Nanobody substitutions against a DUF6314 domain-containing protein

The target was a DUF6314 domain-containing protein from Alphaproteobacteria.

Target sequence: MSVLDRFEGRWALKRDIFDLDSNWTGKLVGEAVFRRVGDWLELNERGTLKFAGLQAMEATRRYLWTSRDGLIDVHFDDERFFHRFDPSLPVAEASHLCEADLYDVRYVFDDADHWRAEWRVVGPRKDYRMVSRHSR

Starting nanobody, numbered sequentially along the chain: QVQLQESGGGLVQAGGSLRLSCAASGFLVVYYNMGWYRQAPGKEREFVAAIFPDFLRYYADSVKGRFTISRDNAKNTVYLQMNSLKPEDTAVYYCAASTTSGGGFWPYWGQGTQVTVSS

The two are predicted to dock like this:
């Protein structure tokens, strides 16, 4: 039994975005779908992003998850390694340096059907936070 | 020294398809927020699509389901695949790049490529 099995399927997705560099906020409402594709657990996010005073936008994102020794490796859409976390912990932290931008994440597992990813991204011209809440 | 060069525009009939390309130099597209904007005559520039380094993609509601943004890191190029084109898609399309996460701030722009959709 793989640690990936608990994520498989459809999740309601709510995301709050706080851009500290430009002082705007946004909300996304949509879904996250985890589906087995070969050796990957493919994460596909889709939703409607709303900013105060701006027209709504569709937002999508794809990550590829795999597991090793009870840990989860998250890869970008192009299969480059992103980060690794321990899904058995109630709070799991990871970091990834992408050129000059530092991506920090905290995964918080409230229960089997409620979890969130709390991101902070900081670089020379970036400073934002995203909280992605998953429920079913 | 940052340069963005659009190509692939042209005349196409409604219902047709075009693929726009934006070749970048002076930076790697994989590390930048990359976007497409368009401007029709007498209208304000409007957002079309964007792809971020974390592969988050955004689309204006008017193009969702018809347009797809993608990135080829080996060619340092961003694409806009435009399907099911409508006369209201007629505009000059601009490639843009930014390192900020902030909405709407794009310091780098190409010169644009014309897309004309005839009925």
């Amino acid at each position: 039994m793989s640690v990936l099995d608990r994520f498989e399927g459809r999740w309601a997705l709510k995301r709050d975005i706080f851009d500290l560099d430009s002082n705007w906020t946004g909300k996304l409402v949509g879904e996250a779908v985890f589906r087995r594709v070969g050796d990957w657990l493919e994460l596909n996010e889709r939703g409607t992003l709303k900013f105060a005073g701006l027209q709504a936008m569709e937002a999508t994102r794809r990550y590829l998850w795999t597991s090793r020794d009870g840990l989860i490796d998250v890869h970008f859409d192009d299969e480059r390694f992103f980060h690794r976390f321990d899904p058995s912990l109630p709070v799991a932290e990871a970091s990834h340096l992408c050129e000059a931008d530092l991506y920090d994440v905290r995964y918080v597992f409230d229960d089997a059907d409620h979890w969130r990813a709390e991101w902070r991204v900081v670089g020379p011209r970036k400073d934002y936070r995203m909280v992605s809440r998953h429920s079913r | 020294q940052v340069q963005l060069q659009e190509s692939g525009g042209g005349l196409v009939q409604a219902g047709g398809s075009l693929r726009l390309s934006c070749a970048a130099s002076g930076f790697l597209v994989v590390y930048y927020n990359m976007g497409w904007y368009r401007q029709a005559p007498g209208k304000e520039r409007e957002f079309v699509a964007a792809i971020f380094p974390d592969f988050l993609r955004y689309y204006a509601d008017s193009v969702k389901g018809r347009f797809t943004i993608s990135r080829d890191n080996a060619k340092n190029t961003v694409y806009l695949q435009m399907n099911s084109l409508k006369p209201e898609d007629t505009a000059v399309y601009y490639c843009a790049a930014s390192t900020t996460s902030g909405g709407g701030f794009w310091p780098y722009w190409g010169q644009g490529t014309q897309v004309t959709v005839s009925s």

Every structure and every effect on binding described here was computed, and none was measured.

The first design carried D54→M in CDR2, and predicted affinity decreased sharply. The nanobody's D54 had formed a salt bridge with target R61 and a backbone hydrogen bond to target Y63. With methionine, the complex could not be modelled reliably, so there were no new contacts to compare. Removing the charge while adding a longer, hydrophobic side chain may have been too much for this site. The starting nanobody remained the parent sequence.

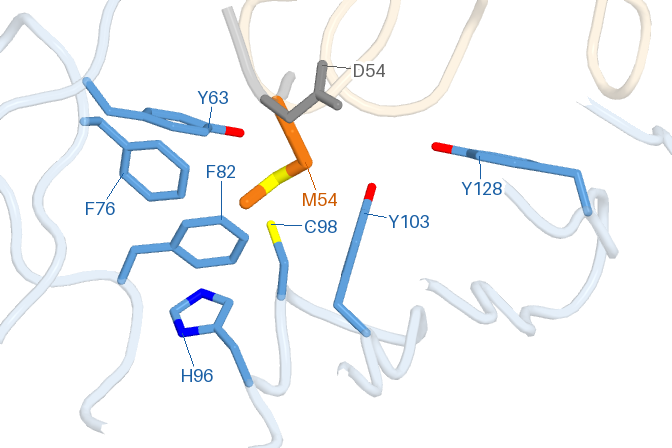
D54→M near target Y63, F76 and Y103, with the old side chain in gray, the new one in orange and target residues in blue. The close-ups each come from a single predicted structure, whose polar contacts are dashed; the discussion ignores those that don't recur across predictions.

T100→N in CDR3 left predicted affinity essentially unchanged and was not kept. Threonine only grazed target D21 and R125, and asparagine did the same while also brushing target K126. Exchanging small polar residues probably mattered little because neither was firmly engaged.

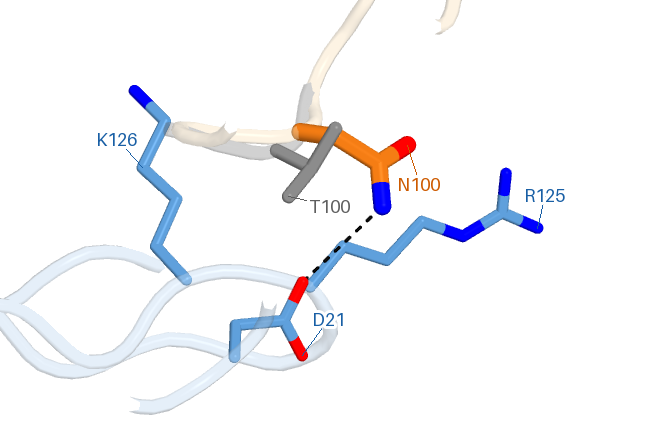
T100→N beside target D21, R125 and K126.

A large decrease in predicted affinity followed R57→T in CDR2. Arginine had made a salt bridge with target D77, and its backbone had hydrogen-bonded to the backbone of T60, in a target strand. The threonine design gave no trustworthy binding geometry and was dropped. A short, beta-branched side chain may fit poorly here, but without a reliable structure the decrease could not be assigned to any particular lost contact.

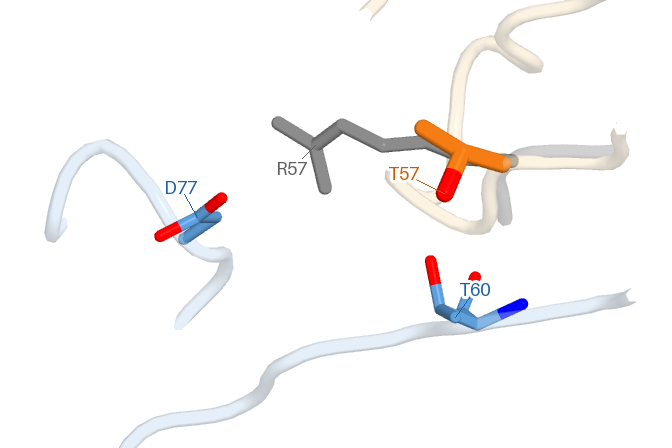
R57→T laid onto the parent's pose, with target T60 and D77.

With G102→F in CDR3, predicted affinity increased greatly. Glycine had offered only a backbone hydrogen bond to target D19. Phenylalanine preserved that bond and set its ring against target I17, F51, Y128 and M130. These strand residues form a largely hydrophobic patch, and the likely gain came from covering nonpolar surface that glycine could not reach. This design became the parent sequence.

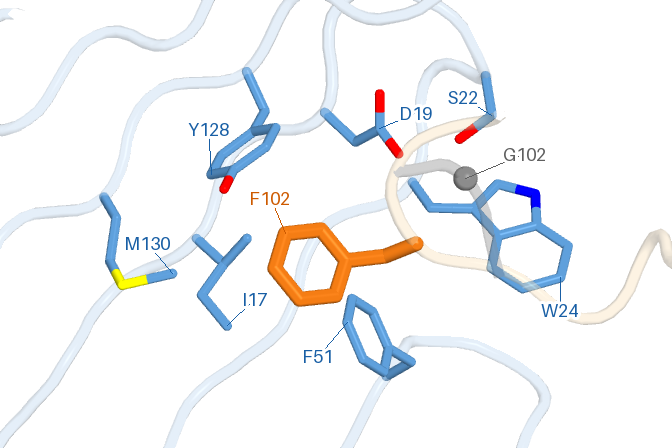
G102→F among target I17, D19, F51, Y128 and M130.

Y58→L in CDR2 produced a large increase in predicted affinity. Tyrosine and leucine both lay against target L49, M57 and A59, and elsewhere the nanobody's L56 lost its contact with target R61, so the contacts alone did not explain the gain. One possibility is that a compact aliphatic side chain fitted this nonpolar surface better than a broad ring tipped with a hydroxyl. L58 joined F102 in the parent sequence.

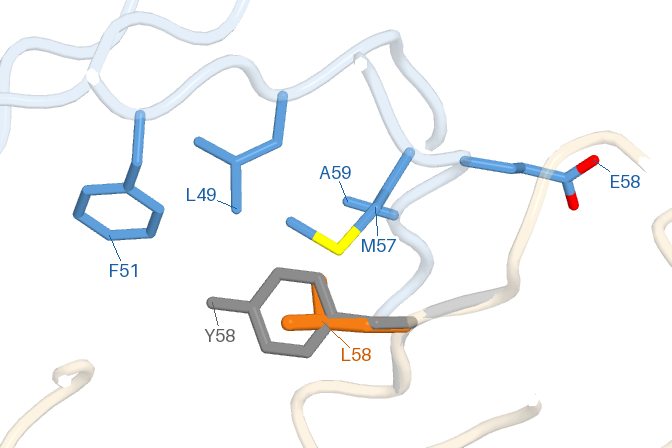
Y58→L against target L49, M57 and A59.

Predicted affinity decreased with D54→G. Glycine retained the backbone hydrogen bond to target Y63 but could not form the salt bridge with target R61, and the nanobody's S101 also lost contact with target Y128. Since both methionine and glycine did worse than aspartate, the negative charge was probably useful. Methionine's larger penalty may have reflected its bulk, although it was tested in an earlier parent. D54 stayed.

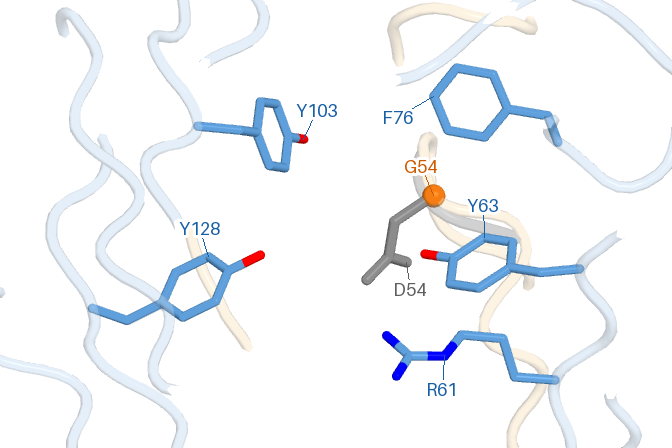
D54→G with target R61, Y63 and F76.

The next design combined L58→V with T100→F, and predicted affinity held about level. Valine still touched target L49 and M57 but no longer reached A59, while phenylalanine turned a glancing contact with target R125 into closer packing. Elsewhere, nanobody L56 regained target R61, and nanobody S101 lost target Y128. A loss at one position might have offset a gain at the other, or both substitutions might have been neutral. Neither was carried forward.

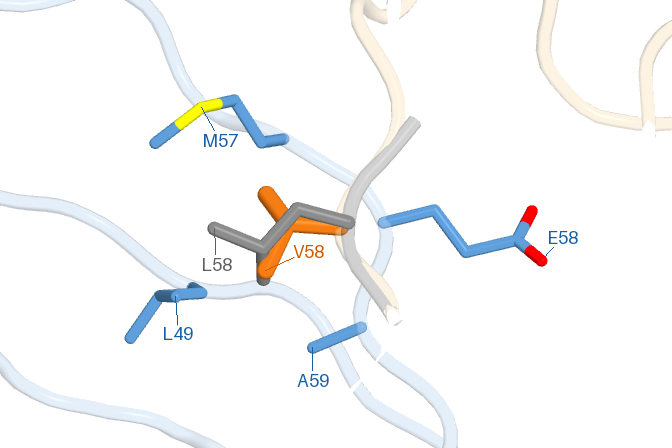
L58→V next to target L49, M57 and A59.

S101→K in CDR3 decreased predicted affinity. In the parent sequence, serine hydrogen-bonded to target D19 and to the backbone of target D127, and it rested against target Y128. Lysine kept only the Y128 contact and formed no salt bridge despite the acidic residues nearby. The site seemed to suit a short hydroxyl at the right distance better than a long, flexible cation, and serine was retained.

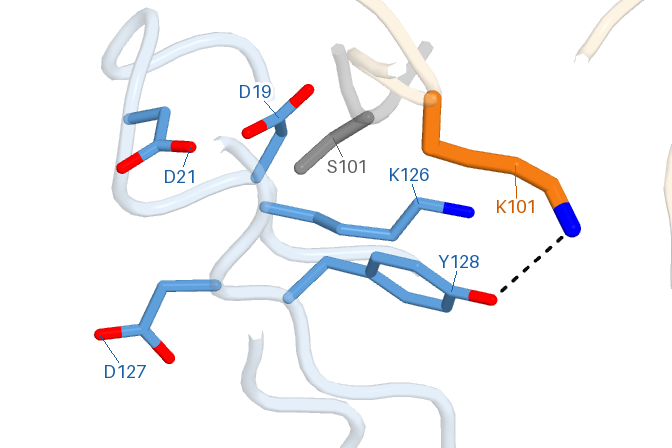
S101→K near target D19, D127 and Y128.

In CDR1, Y31→K brought a decrease in predicted affinity. Tyrosine had lain across target C98 and E99, whereas lysine gained a salt bridge with E99 and gave up C98. Other nanobody contacts shifted as well: D54 lost its backbone hydrogen bond to target Y63, and N73 lost its hydrogen bond to target D78, although L56 regained target R61 and R71 was no longer close to the like-charged target R80. The new charge pair apparently did not repay the lost ring packing and hydrogen bonds. The parent sequence kept Y31.

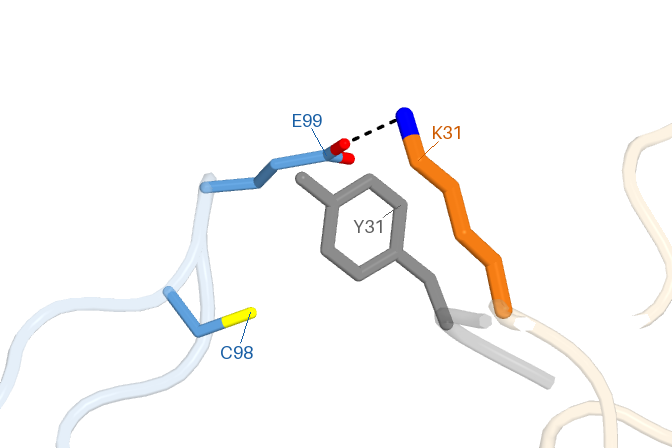
Y31→K alongside target C98 and E99.

G104→R and P107→D were made together in CDR3, and predicted affinity increased. Glycine had only skimmed target W24, while arginine lay against both S22 and W24 of the target, a plausible fit because its flat guanidinium group interacts well with aromatic rings. Proline had made no consistent target contact, while aspartate formed a salt bridge with target R125. These additions seemed to outweigh nanobody S101 losing its hydrogen bond to the target D127 backbone and its contact with target Y128. Neither substitution was tested alone, so the credit could not be divided. Both entered the parent sequence.

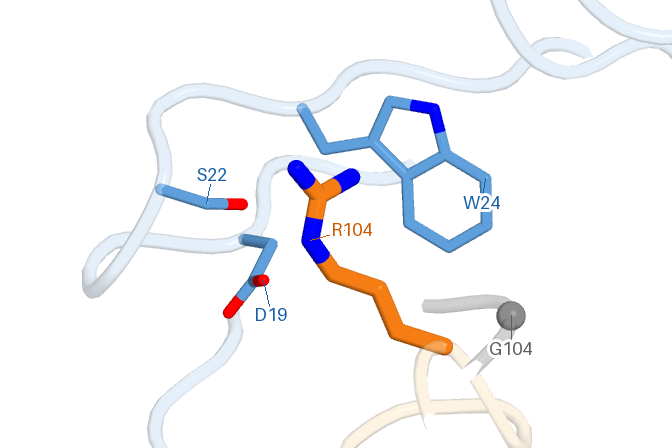
G104→R with target D19, S22 and W24.

R57→H made no appreciable difference to predicted affinity and was not adopted. Histidine preserved the backbone pairing with target T60 but lost the salt bridge to target D77, and nanobody R104 picked up a hydrogen bond to target S22. The salt bridge therefore looked dispensable, at least in this parent. The earlier threonine result may have reflected side-chain shape, or a starting interface less able to absorb a change.

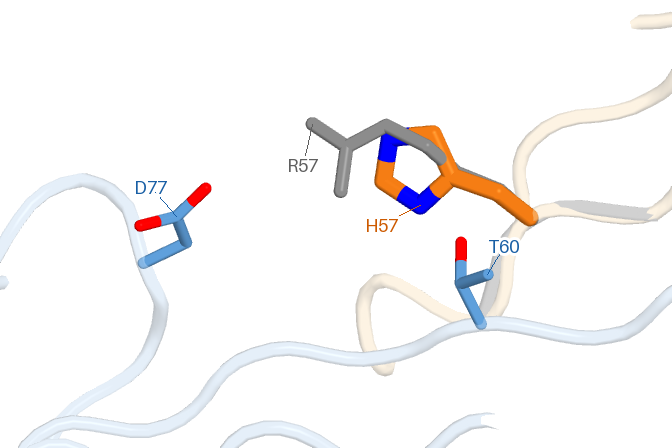
R57→H beside target T60 and D77.

Predicted affinity stayed about the same with F55→Q in CDR2. Phenylalanine had rested on the target loop residues F76, D77 and D78. Glutamine kept F76 and D77 and exchanged D78 for target Y63, while nanobody R104 gained a hydrogen bond to target S22. An aromatic ring did not appear necessary on this partly polar surface. The parent sequence was unchanged.

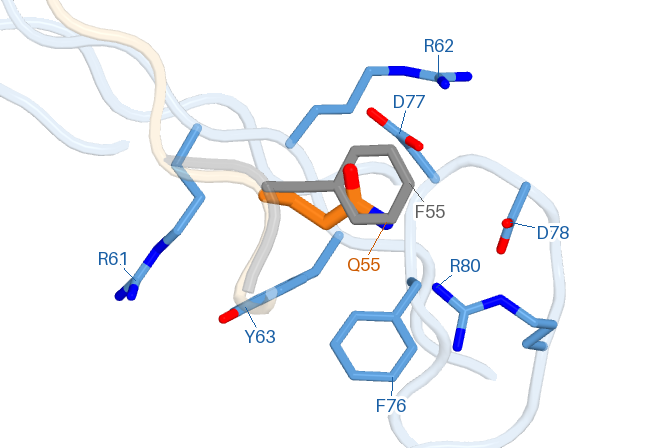
F55→Q among target Y63, F76, D77 and D78.

The F55→Y design roughly matched the parent sequence in predicted affinity. Tyrosine maintained the contacts with target F76, D77 and D78 and added a hydrogen bond to D78. Such a bond often just replaces hydrogen bonds to water, which could explain why it brought no clear benefit. The substitution was not kept.

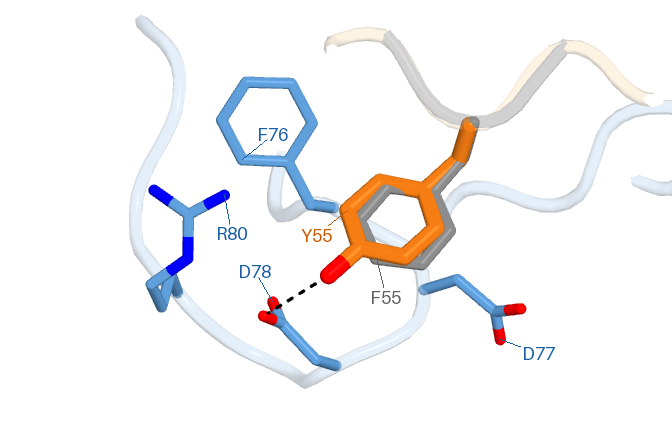
F55→Y against target F76, D77, D78 and R80.

Removing the side chain through F55→G had little effect on predicted affinity. Glycine lost the packing against the target loop and made only faint contact with target T60 and R61. With phenylalanine, glutamine, tyrosine and glycine all performing similarly, this position probably contributed little net binding energy in the models, however well seated the ring looked. F55 remained in place.

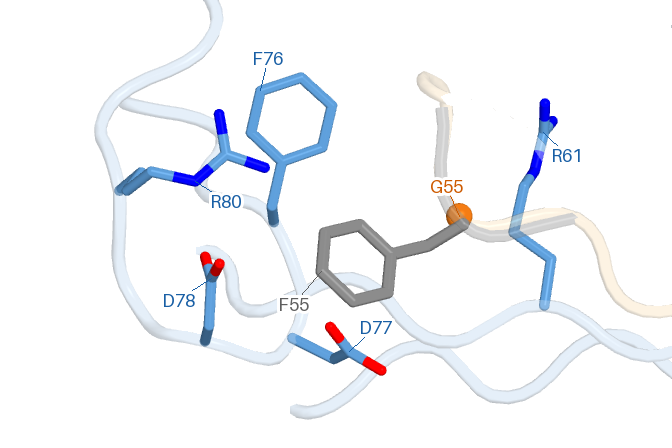
F55→G near target R61, F76, D77 and D78.

Y59→N in CDR2 was about neutral for predicted affinity and was not carried forward. Both residues hydrogen-bonded through their backbone to the backbone of target E58, an interaction that needs no particular side chain and that likely accounted for the tolerance. Nanobody S101 also recovered its contact with target Y128, without evident benefit.

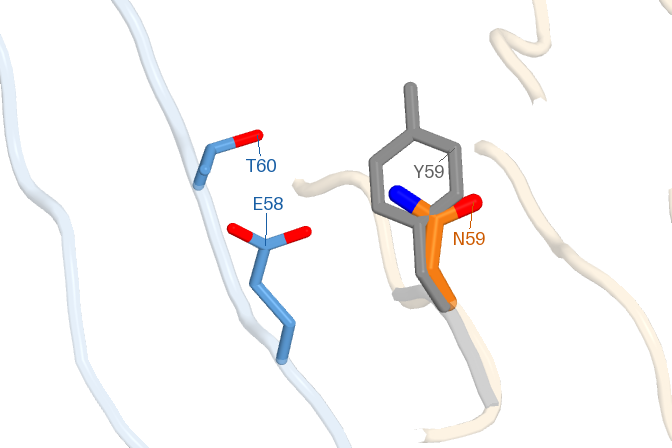
Y59→N next to target E58 and T60.

With T99→D in CDR3, predicted affinity showed no clear change. Threonine already touched target R125, and aspartate kept that contact while adding a salt bridge. Nanobody D107 was already paired with the same arginine, so another carboxylate may have gained too little to exceed the cost of shedding its water. The parent sequence kept T99.

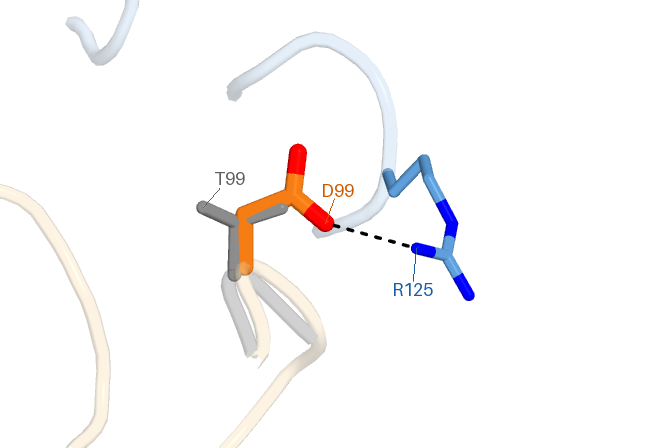
T99→D beside target R125.

The best design overall carried Y58→L, G102→F, G104→R and P107→D. Its predicted affinity was far higher than that of the starting nanobody, and its interface was modelled with confidence.

Final sequence: QVQLQESGGGLVQAGGSLRLSCAASGFLVVYYNMGWYRQAPGKEREFVAAIFPDFLRLYADSVKGRFTISRDNAKNTVYLQMNSLKPEDTAVYYCAASTTSFGRFWDYWGQGTQVTVSS

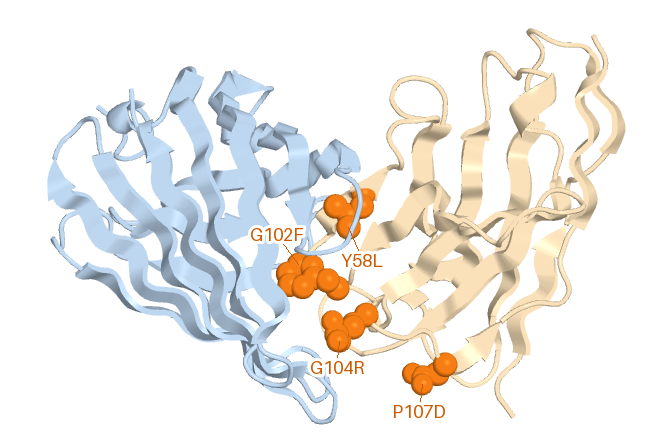
The whole final complex, with the target in pale blue, the nanobody in pale orange and the side chains that differ from the start as orange spheres.

For this target, the predictions favored well-fitted hydrophobic side chains above all. That meant phenylalanine at nanobody position 102, covering target I17, F51 and Y128, and leucine rather than tyrosine at 58, against target L49, M57 and A59. They also favored arginine at 104 together with aspartate at 107, reaching target W24 and R125 respectively. The nanobody residues worth preserving were an acidic D54 opposite target R61, a small hydroxyl-bearing S101 at target D19, and an aromatic Y31 over target C98 and E99.

Nanobody positions 57 and 59 paired with the target strand through their backbones. The predictions accepted arginine or histidine at 57 and tyrosine or asparagine at 59, and they tolerated every substitution tried at 55, 99 and 100. They disfavored removing the charge at 54, placing threonine at 57, and putting lysine at 31 or 101. An extra hydrogen bond or salt bridge was not in itself enough to increase predicted affinity, and the largest increases came where nonpolar side chains met the nonpolar surface of the target's strands.